The binder covers a strongly charged face of a DUF1918 domain-containing protein from Streptomyces, where a short loop and the neighbouring strands display arginines, acidic side chains and an exposed leucine. The binder is an antibody Fv, with each chain numbered sequentially and not by an antibody scheme. Every structure and outcome here is computed, and none is measured.

Target sequence: MTGGGSGRGEESEEEPPEVAIGSAVRDLRDGRVGDVLDVRPGLVRLRPLCGGREWEAAPDEIRPLTPREQLSARLAAANARSRHPRP

Starting Fv: VH: QVQLQQSGPDVVRPGVSVKISCKGSGYTFTDFAMHWVKQSHAKSLEWIGVIDPENGRTKYNQKFKGKAAITVDKSSSTAYLELARLTSEDSAIYYCASRWHDLETDYWGQGTSVTVSS VL: DIVLTQSPATLSVTPGDSVSLSCRASQTVDYSLHWYQQKSHESPRLLIKYASTRVSGIPSRFSGSGSGTDFTLSINSVETEDFGMYFCQQSYHLPLTFGAGTKLELK

Co-folded model of the target and the binder:
């Protein structure tokens, strides 16, 4: 197969995948997972699965979770909600 | 136990390329982005770029476009940083890091020293 | 690019002293500001994520505060194992950027 590898420092020129309100995504910057609350040009508003501050990301800074990731993340969030840390 | 294991140090002459590896274990490799960071002699840290191992998409710091190429091999859970046409300014320690801030902490490889020597 | 300016460049202290390290961003990073410790010959270690959340296993003498552009890492009663470099890092915008660091050293 070709041994030409990607160009040095070339980013993908593809548009980022479209994300839908209500879907879960991972933020490439820091690994956070969140639900998409709103989509505007250049801006996606996100809510953590386990609670906490909403945040924003550019569409090219996030990706949709795969079906396996989504199942795993939703189960982890549900388990965290049913467990209350004791001081 | 999450571990990022990097390849050993390289001493090379100017003008050649090097390829540094970073093998992730103890987690699902394709779930988390892999970052590369350069630490030069002055101790400063510079972000080189990130790859999403799930789909191979990359984002680079503009400063490293034309210098760095980030790739992955999903089947071996290994990320790579290739540096082209090395000069003495490329002498540094290079780290891979996987960012997990949402759940726990992040994880860093042990660093790979690259020395460009004439 | 978002520039993170750390001050002071060096803090010389005696164990038991309390210190504050500053990180100022050239534009808002909201709460996406993280603090790392790096000791000689080691990889960076995340101490504080998202301005003020201490990572599990980090001693309670470390705390973080701030939002927007001005951030502080506080170390209450420095211990000998705390000497080393401290970096702030923002994840609000790509490229991710680091401050130049503050060196904490024995007086």
């Amino acid at each position: 197969m070709t041994g030409g590898g990607s160009g040095r420092g070339e980013e993908s020129e593809e548009e980022p995948p479209e994300v839908a309100i209500g879907s879960a995504v991972r933020d490439l910057r820091d690994g956070r997972v969140g639900d998409v609350l709103d989509v505007r040009p250049g801006l996606v508003r996100l809510r953590p699965l386990c609670g906490g501050r909403e945040w924003e990301a550019a569409p090219d800074e996030i990706r949709p979770l795969t079906p396996r990731e989504q199942l795993s993340a939703r189960l982890a969030a549900a388990n965290a909600r049913s467990r209350h840390p004791r001081p | 136990q999450v571990q990022l294991q990097q390849s050993g140090p390289d001493v090379v002459r100017p003008g050649v390329s090097v390829k540094i590896s970073c093998k992730g274990s103890g987690y699902t490799f394709t779930d988390f982005a892999m970052h590369w960071v350069k630490q030069s002699h002055a101790k400063s840290l510079e972000w080189i770029g990130v790859i999403d191992p799930e789909n191979g998409r990359t984002k680079y710091n503009q400063k490293f476009k034309g210098k760095a190429a980030i790739t992955v091999d999903k089947s071996s859970s290994t990320a790579y940083l290739e540096l082209a046409r090395l000069t003495s300014e490329d002498s540094a320690i290079y780290y891979c890091a996987s960012r997990w801030h949402d759940l726990e902490t992040d994880y860093w490889g042990q660093g790979t020293s690259v020395t460009v020597s004439s | 690019d978002i520039v993170l300016t750390q001050s002071p460049a060096t803090l010389s202290v005696t164990p038991g002293d309390s210190v504050s390290l500053s990180c100022r961003a050239s534009q808002t990073v909201d709460y996406s500001l993280h603090w790392y410790q790096q000791k000689s010959h080691e990889s960076p270690r995340l101490l504080i994520k998202y301005a003020s959340t201490r990572v599990s296993g980090i001693p309670s003498r470390f705390s973080g505060s701030g939002s927007g552009t001005d951030f502080t890492l506080s170390i209450n009663s420095v211990e000998t194992e705390d000497f080393g470099m401290y970096f702030c890092q923002q994840s609000y915008h790509l490229p991710l950027t680091f401050g130049a660091g503050t060196k904490l050293e024995l007086k």

The loop runs through target L28, R29 and D30, with target R32 and R53 toward the light chain and target R26 and R63 toward the heavy chain. Binder residues are always marked heavy or light. Each mutant is built on and compared with the baseline, the best design so far.

## Heavy H35F

Q: Heavy H35, in CDR-H1, hydrogen bonds to the backbone of target L28 and rests against target R29. What happens with phenylalanine in its place?

A: The result is a large predicted loss, and the mutant cannot be placed on the target with confidence. Phenylalanine keeps a flat ring but has no nitrogen for hydrogen bonding, so the link to the target backbone may be what is missing.

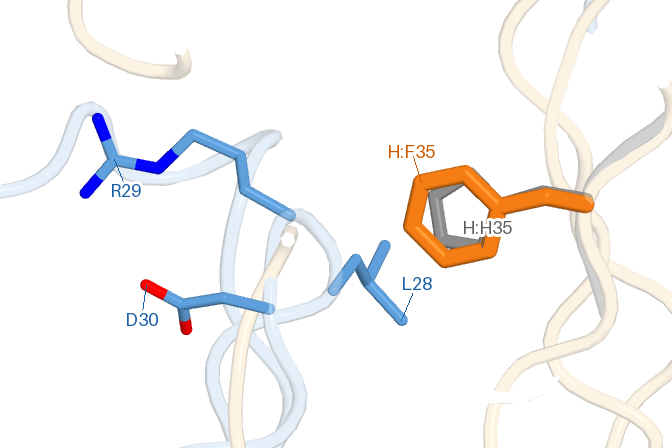
Heavy H35F is overlaid on the baseline pose near target L28, R29 and D30, with the old side chain gray, the new one orange and target residues blue. Throughout, dashed lines are the polar contacts of just the one model drawn; only those that persist from model to model count as bonds in the text.

## Light S91L

Q: Light S91, in CDR-L3, only grazes target R29 and D30. How does the larger, nonpolar side chain of S91L fare?

A: It comes out ahead in the prediction and becomes the baseline. Leucine packs against target D30, probably filling space that serine leaves empty. A hydrogen bond from heavy T58 to the backbone of target E10 disappears, without cancelling the predicted gain.

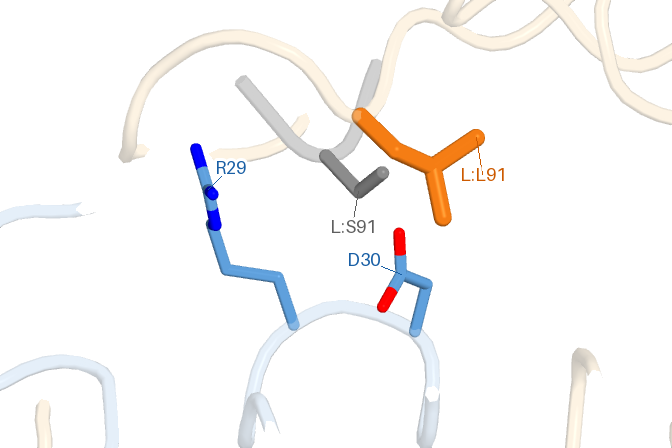
Light S91L is shown with target R29 and D30.

## Heavy F32Y and H101F

Q: Heavy F32, in CDR-H1, lies against target R26, and heavy H101, in CDR-H3, against target R32. What do F32Y and H101F do together?

A: The pair is expected to reduce affinity. The Fv binds in a different pose, with heavy Y32 on target P67, while heavy F101 meets target R74 and L75 and forms a backbone hydrogen bond to target Q70. The added bulk may fit the original site poorly, but neither swap can be blamed individually.

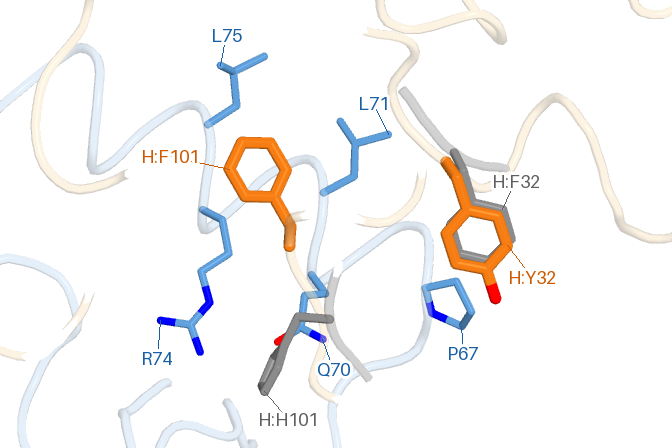
Heavy H101F and F32Y are shown near target P67, Q70, R74 and L75, with the old binder overlaid on the mutant's pose.

## Heavy H35E

Q: Heavy H35 bonds to the target L28 backbone and touches the positively charged target R29. How does an acid do here, in H35E?

A: It scores far below the baseline. The pose changes, and glutamate finds no consistent contact with the target. With both an aromatic and an acidic replacement falling behind, the position seems to need histidine's combination of a compact ring and a hydrogen bond donor.

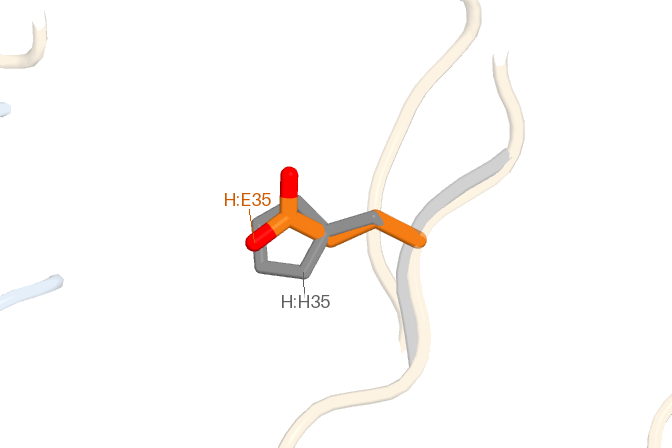
Heavy H35E is shown with the old binder overlaid on the mutant's pose and no target residue near enough to draw.

## Heavy N55D and light Y31R

Q: Heavy N55, in CDR-H2, just brushes target R63. Light Y31, in CDR-L1, hydrogen bonds to target R32 and packs against target R53. What follows when heavy N55D and light Y31R add a charge at each site?

A: The predicted effect is strongly negative. Light R31 sits near the like charge of target R53, heavy D55 still hardly reaches target R63, and heavy D31 loses its backbone hydrogen bond to that arginine. Repulsion is plausible, but this mutant cannot separate the two swaps.

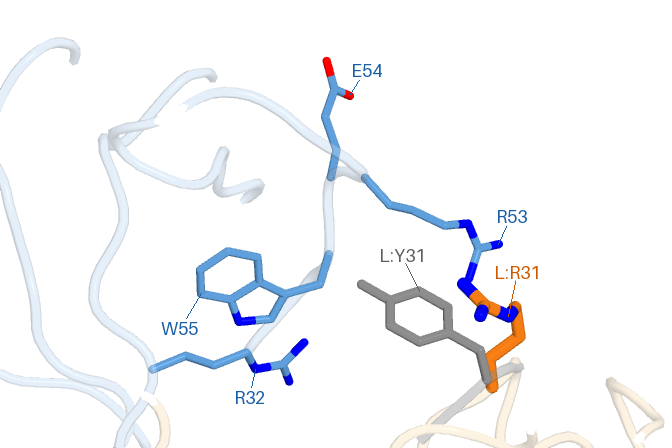
Light Y31R is shown with target R32, R53, E54 and W55.

## Heavy T30I

Q: Heavy T30, in CDR-H1, has only marginal contact with target R63 in this baseline. Does T30I, which trades a hydroxyl for more hydrocarbon, make a difference?

A: The prediction is about level, so the baseline stays. The pose shifts, but isoleucine remains at the fringe of target R63. This side chain probably contributes little to the interface.

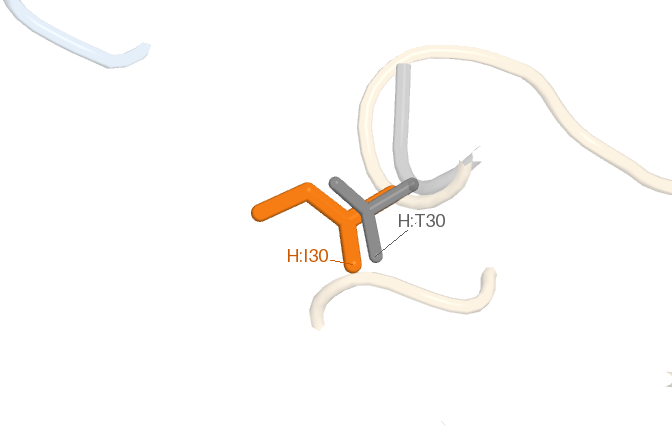
Heavy T30I is shown with no target residue close enough to draw.

## Heavy N55D

Q: Heavy N55 lies at the edge of contact with target R63. What does N55D do by itself?

A: It falls far behind in the prediction. Aspartate makes no salt bridge, and the backbone hydrogen bond from heavy D31 to target R63 is again lost. With heavy D52 and E54 already in this loop, a third acid may disturb the arrangement around the arginine. This swap could account for the earlier double mutant's predicted loss, leaving the effect of light Y31R unknown.

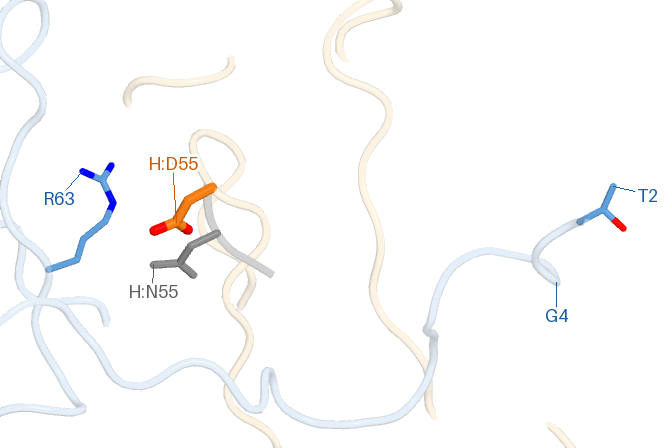
Heavy N55D is shown with target T2, G4 and R63.

## Light Y50W and L91Y

Q: Light Y50, in CDR-L2, both hydrogen bonds to and packs against target D30 and R32, while light L91 also touches target D30. What comes of enlarging both, with Y50W and L91Y?

A: Affinity is expected to drop sharply. The Fv adopts another pose, with light W50 against target G22 and R74 and light Y91 against target A78. Losing the hydroxyl of light Y50, crowding target D30, or both could be responsible.

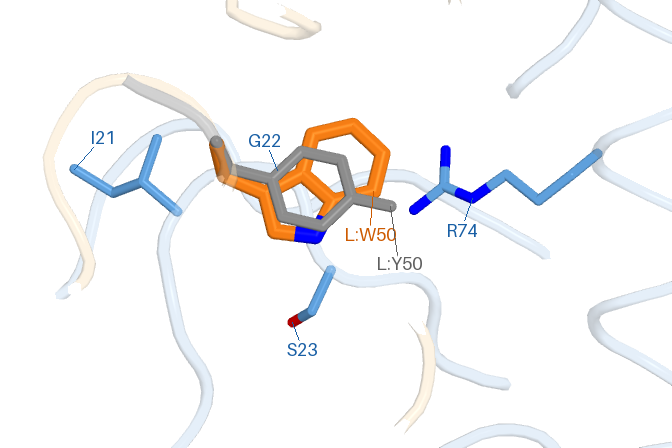
Light Y50W is shown near target I21, G22, S23 and R74, with the old binder overlaid on the mutant's pose.

## Light Y31F

Q: Light Y31 offers a hydrogen bond to target R32 and a ring to target R53. What happens when Y31F removes the hydroxyl?

A: The mutant scores about even with the baseline and is not kept. The pose shifts somewhat, and phenylalanine still lies against target R53. The hydrogen bond appears to be dispensable.

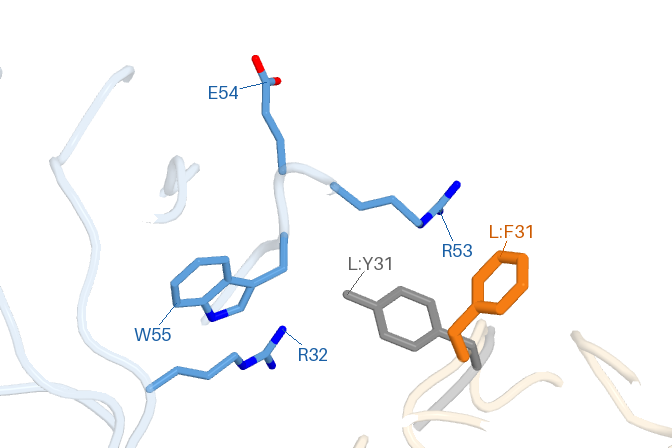
Light Y31F is shown with target R32, R53, E54 and W55.

## Light Y31H and S32R

Q: Light Y31 contacts target R32 and R53, while its neighbour light S32 scarcely touches target R32. How do Y31H and S32R fare as a pair?

A: There is no clear predicted change, and the baseline stands. Histidine keeps the packing on target R53. Light R32 forms a salt bridge with target D30 and meets target W55, but it also approaches the positive charges of target R29 and R32, and light Y50 loses its hydrogen bond to target R32. These effects may cancel.

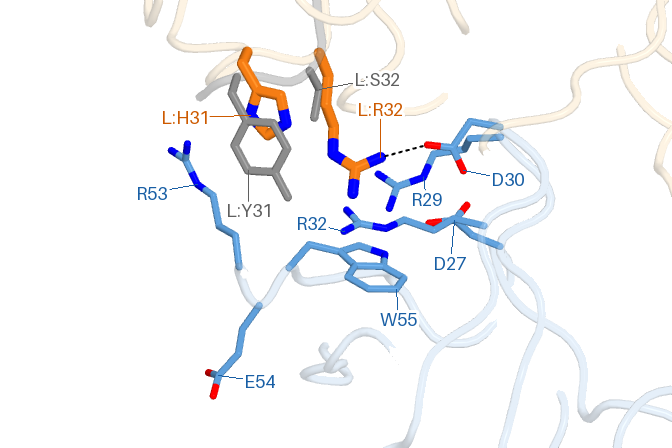
Light S32R and Y31H are shown with target R29, D30, R32, R53 and W55.

## Light Y31D

Q: The ring of light Y31 rests on target R53, and its hydroxyl bonds to target R32. What if Y31D substitutes a small acid?

A: The predicted effect is roughly neutral, so this swap is also left behind. Light D31 makes a salt bridge with target R53, while light D30 loses its own. The arginine seems simply to change partners, which suggests why a new salt bridge need not add anything.

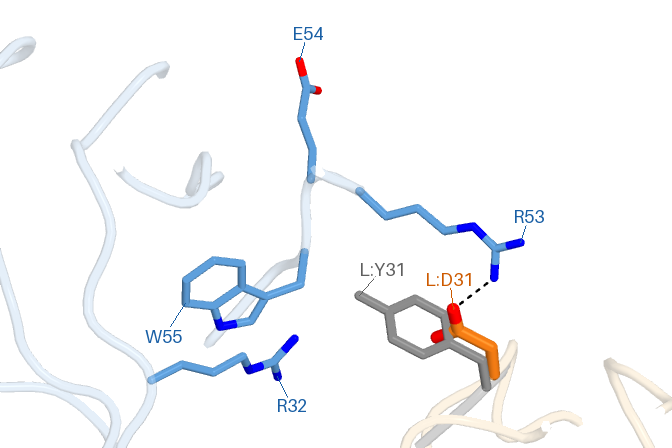
Light Y31D is shown with target R32, R53, E54 and W55.

## Heavy H101G

Q: Heavy H101 leans on target R32 from CDR-H3. What is the effect of removing its side chain with H101G?

A: This is a predicted gain, and the mutant becomes the baseline. Heavy G101 forms a backbone-to-backbone hydrogen bond with target D30, a link that the starting histidine also makes but that is not seen in the light S91L baseline. Less bulk and more flexibility may let the two loops settle together.

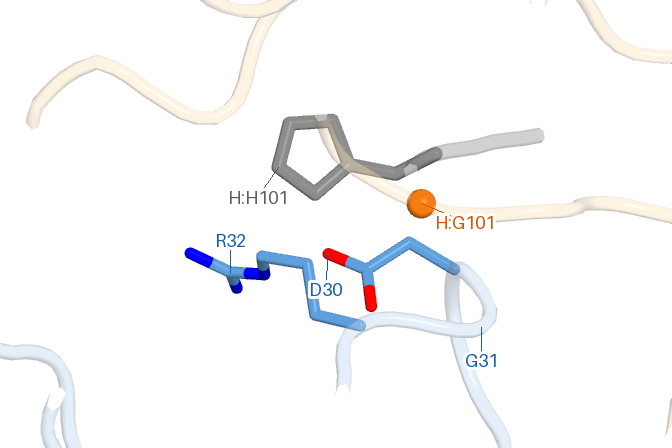
Heavy H101G is shown with target D30, G31 and R32.

## Heavy R99P and light L94M

Q: Heavy R99, in CDR-H3, packs against target D30, and light L94, in CDR-L3, against target R29. Where do heavy R99P and light L94M take the design?

A: Together they are expected to enhance affinity, and both enter the baseline. Proline retains the contact with target D30, methionine touches target E61 as well as R29, and heavy D52 gains packing against target R63. Proline may stiffen its loop and remove a positive charge from an arginine-rich site, while methionine may extend the contact surface. The credit cannot be divided between them.

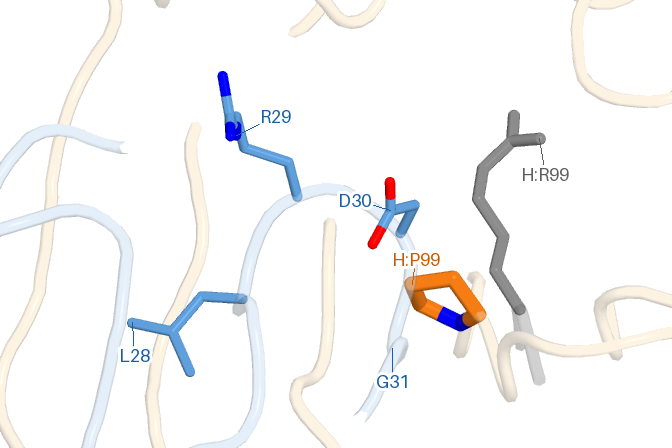
Heavy R99P is shown with target L28, R29, D30 and G31.

## Light L96Y

Q: Light L96, in CDR-L3, is another residue packed against target R29. How does tyrosine do here, in L96Y?

A: The mutant scores well below the baseline, a large predicted loss with no reliable pose. Aromatic rings often stack well on arginine, but this position lies near the junction of the heavy and light chains, where there may be no room for one.

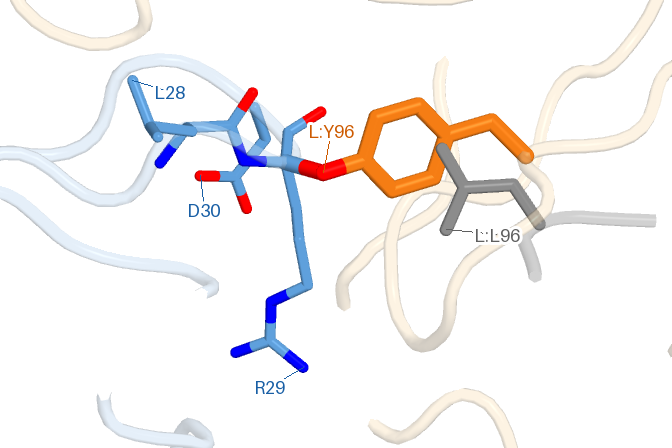
Light L96Y is shown with target L28, R29 and D30.

## Heavy E54Q and light L91M

Q: Heavy E54, in CDR-H2, lies against target R63 and T66, and light L91 against target D30. What do the conservative swaps heavy E54Q and light L91M bring?

A: The prediction ends in a near tie, and neither is carried forward. Both new side chains keep the same partners, although heavy T30 loses a backbone hydrogen bond to target R63. Similar size may be enough at these two sites.

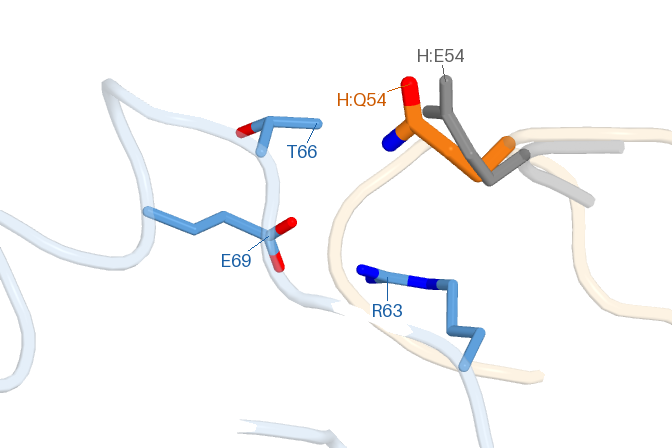
Heavy E54Q is shown with target R63, T66 and E69.

## Heavy P99L and G101F

Q: Heavy P99 touches target D30, and heavy G101 bonds to that residue backbone to backbone. What happens when P99L and G101F give both more bulk?

A: The mutant comes out behind in the prediction. Leucine reaches target R29 as well as D30, and phenylalanine keeps the backbone bond while adding packing on target D30. However, heavy D52 no longer packs against target R63. A bulkier CDR-H3 may seat the Fv less well, though either swap could be the cause.

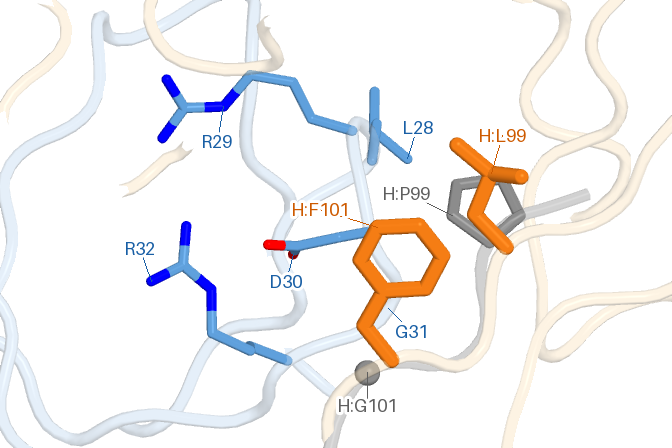
Heavy P99L and G101F are shown with target L28, R29, D30, G31 and R32.

## Heavy E54Y

Q: Heavy E54 packs against target R63 and T66. How does E54Y, which replaces its charge with a ring, compare?

A: Predicted affinity is essentially unchanged, and the baseline holds. Tyrosine contacts the same two residues, while the backbone hydrogen bond from heavy T30 to target R63 is lost. As with glutamine, the result suggests that this position does not depend on a negative charge.

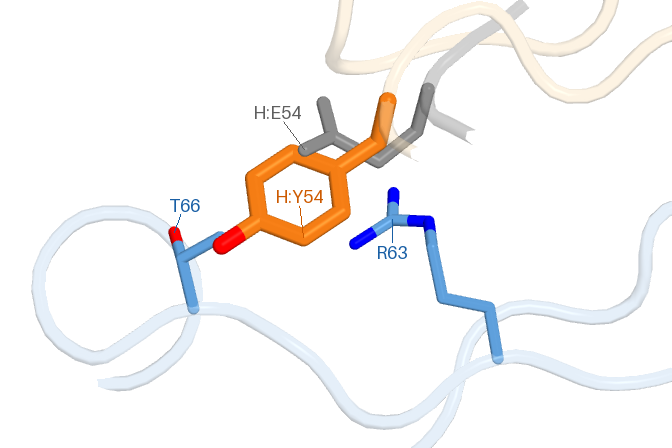
Heavy E54Y is shown with target R63 and T66.

## What the target asks for

The best design carries light S91L, heavy H101G, heavy R99P and light L94M. It scores far above the starting Fv in the prediction, and its interface is modelled with confidence.

Final Fv: VH: QVQLQQSGPDVVRPGVSVKISCKGSGYTFTDFAMHWVKQSHAKSLEWIGVIDPENGRTKYNQKFKGKAAITVDKSSSTAYLELARLTSEDSAIYYCASPWGDLETDYWGQGTSVTVSS VL: DIVLTQSPATLSVTPGDSVSLSCRASQTVDYSLHWYQQKSHESPRLLIKYASTRVSGIPSRFSGSGSGTDFTLSINSVETEDFGMYFCQQLYHMPLTFGAGTKLELK

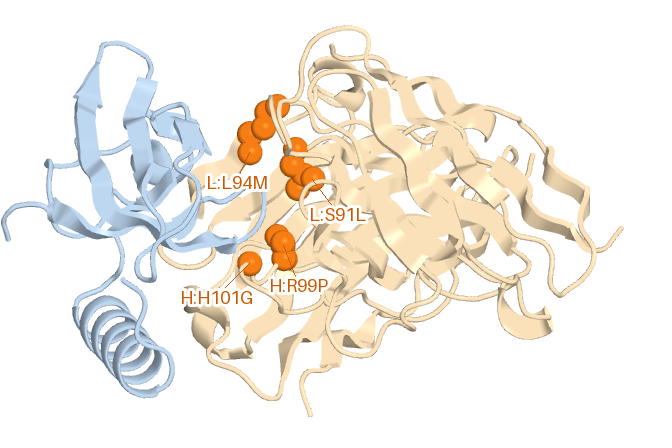
The whole final complex is shown with the target pale blue, the binder pale orange and the side chains that differ from the start as orange spheres.

The predictions favor a close fit around target L28, R29 and D30. They favor histidine at heavy 35 to bond to the loop's backbone, and medium-sized nonpolar side chains at light 91, 94 and 96. In CDR-H3 they favor glycine at heavy 101 and proline at heavy 99, the latter supported only alongside light M94. Light Y50 keeps its hydrogen bonds to target D30 and R32, though it is never tested alone.

Around that centre, the model retains salt bridges from heavy D31, D52 and K59 to target R68, R63 and D60 respectively, and from light D30 to target R53. Heavy 30, heavy 54 and light 31 accept several substitutions with little predicted change.

The predictions argue against phenylalanine or glutamate at heavy 35, aspartate at heavy 55 and tyrosine at light 96, and against the paired swaps that add bulk beside the target loop. Despite this surface's many arginines, none of the added acids brings a predicted gain, and the favored changes appear to be those that refine the fit.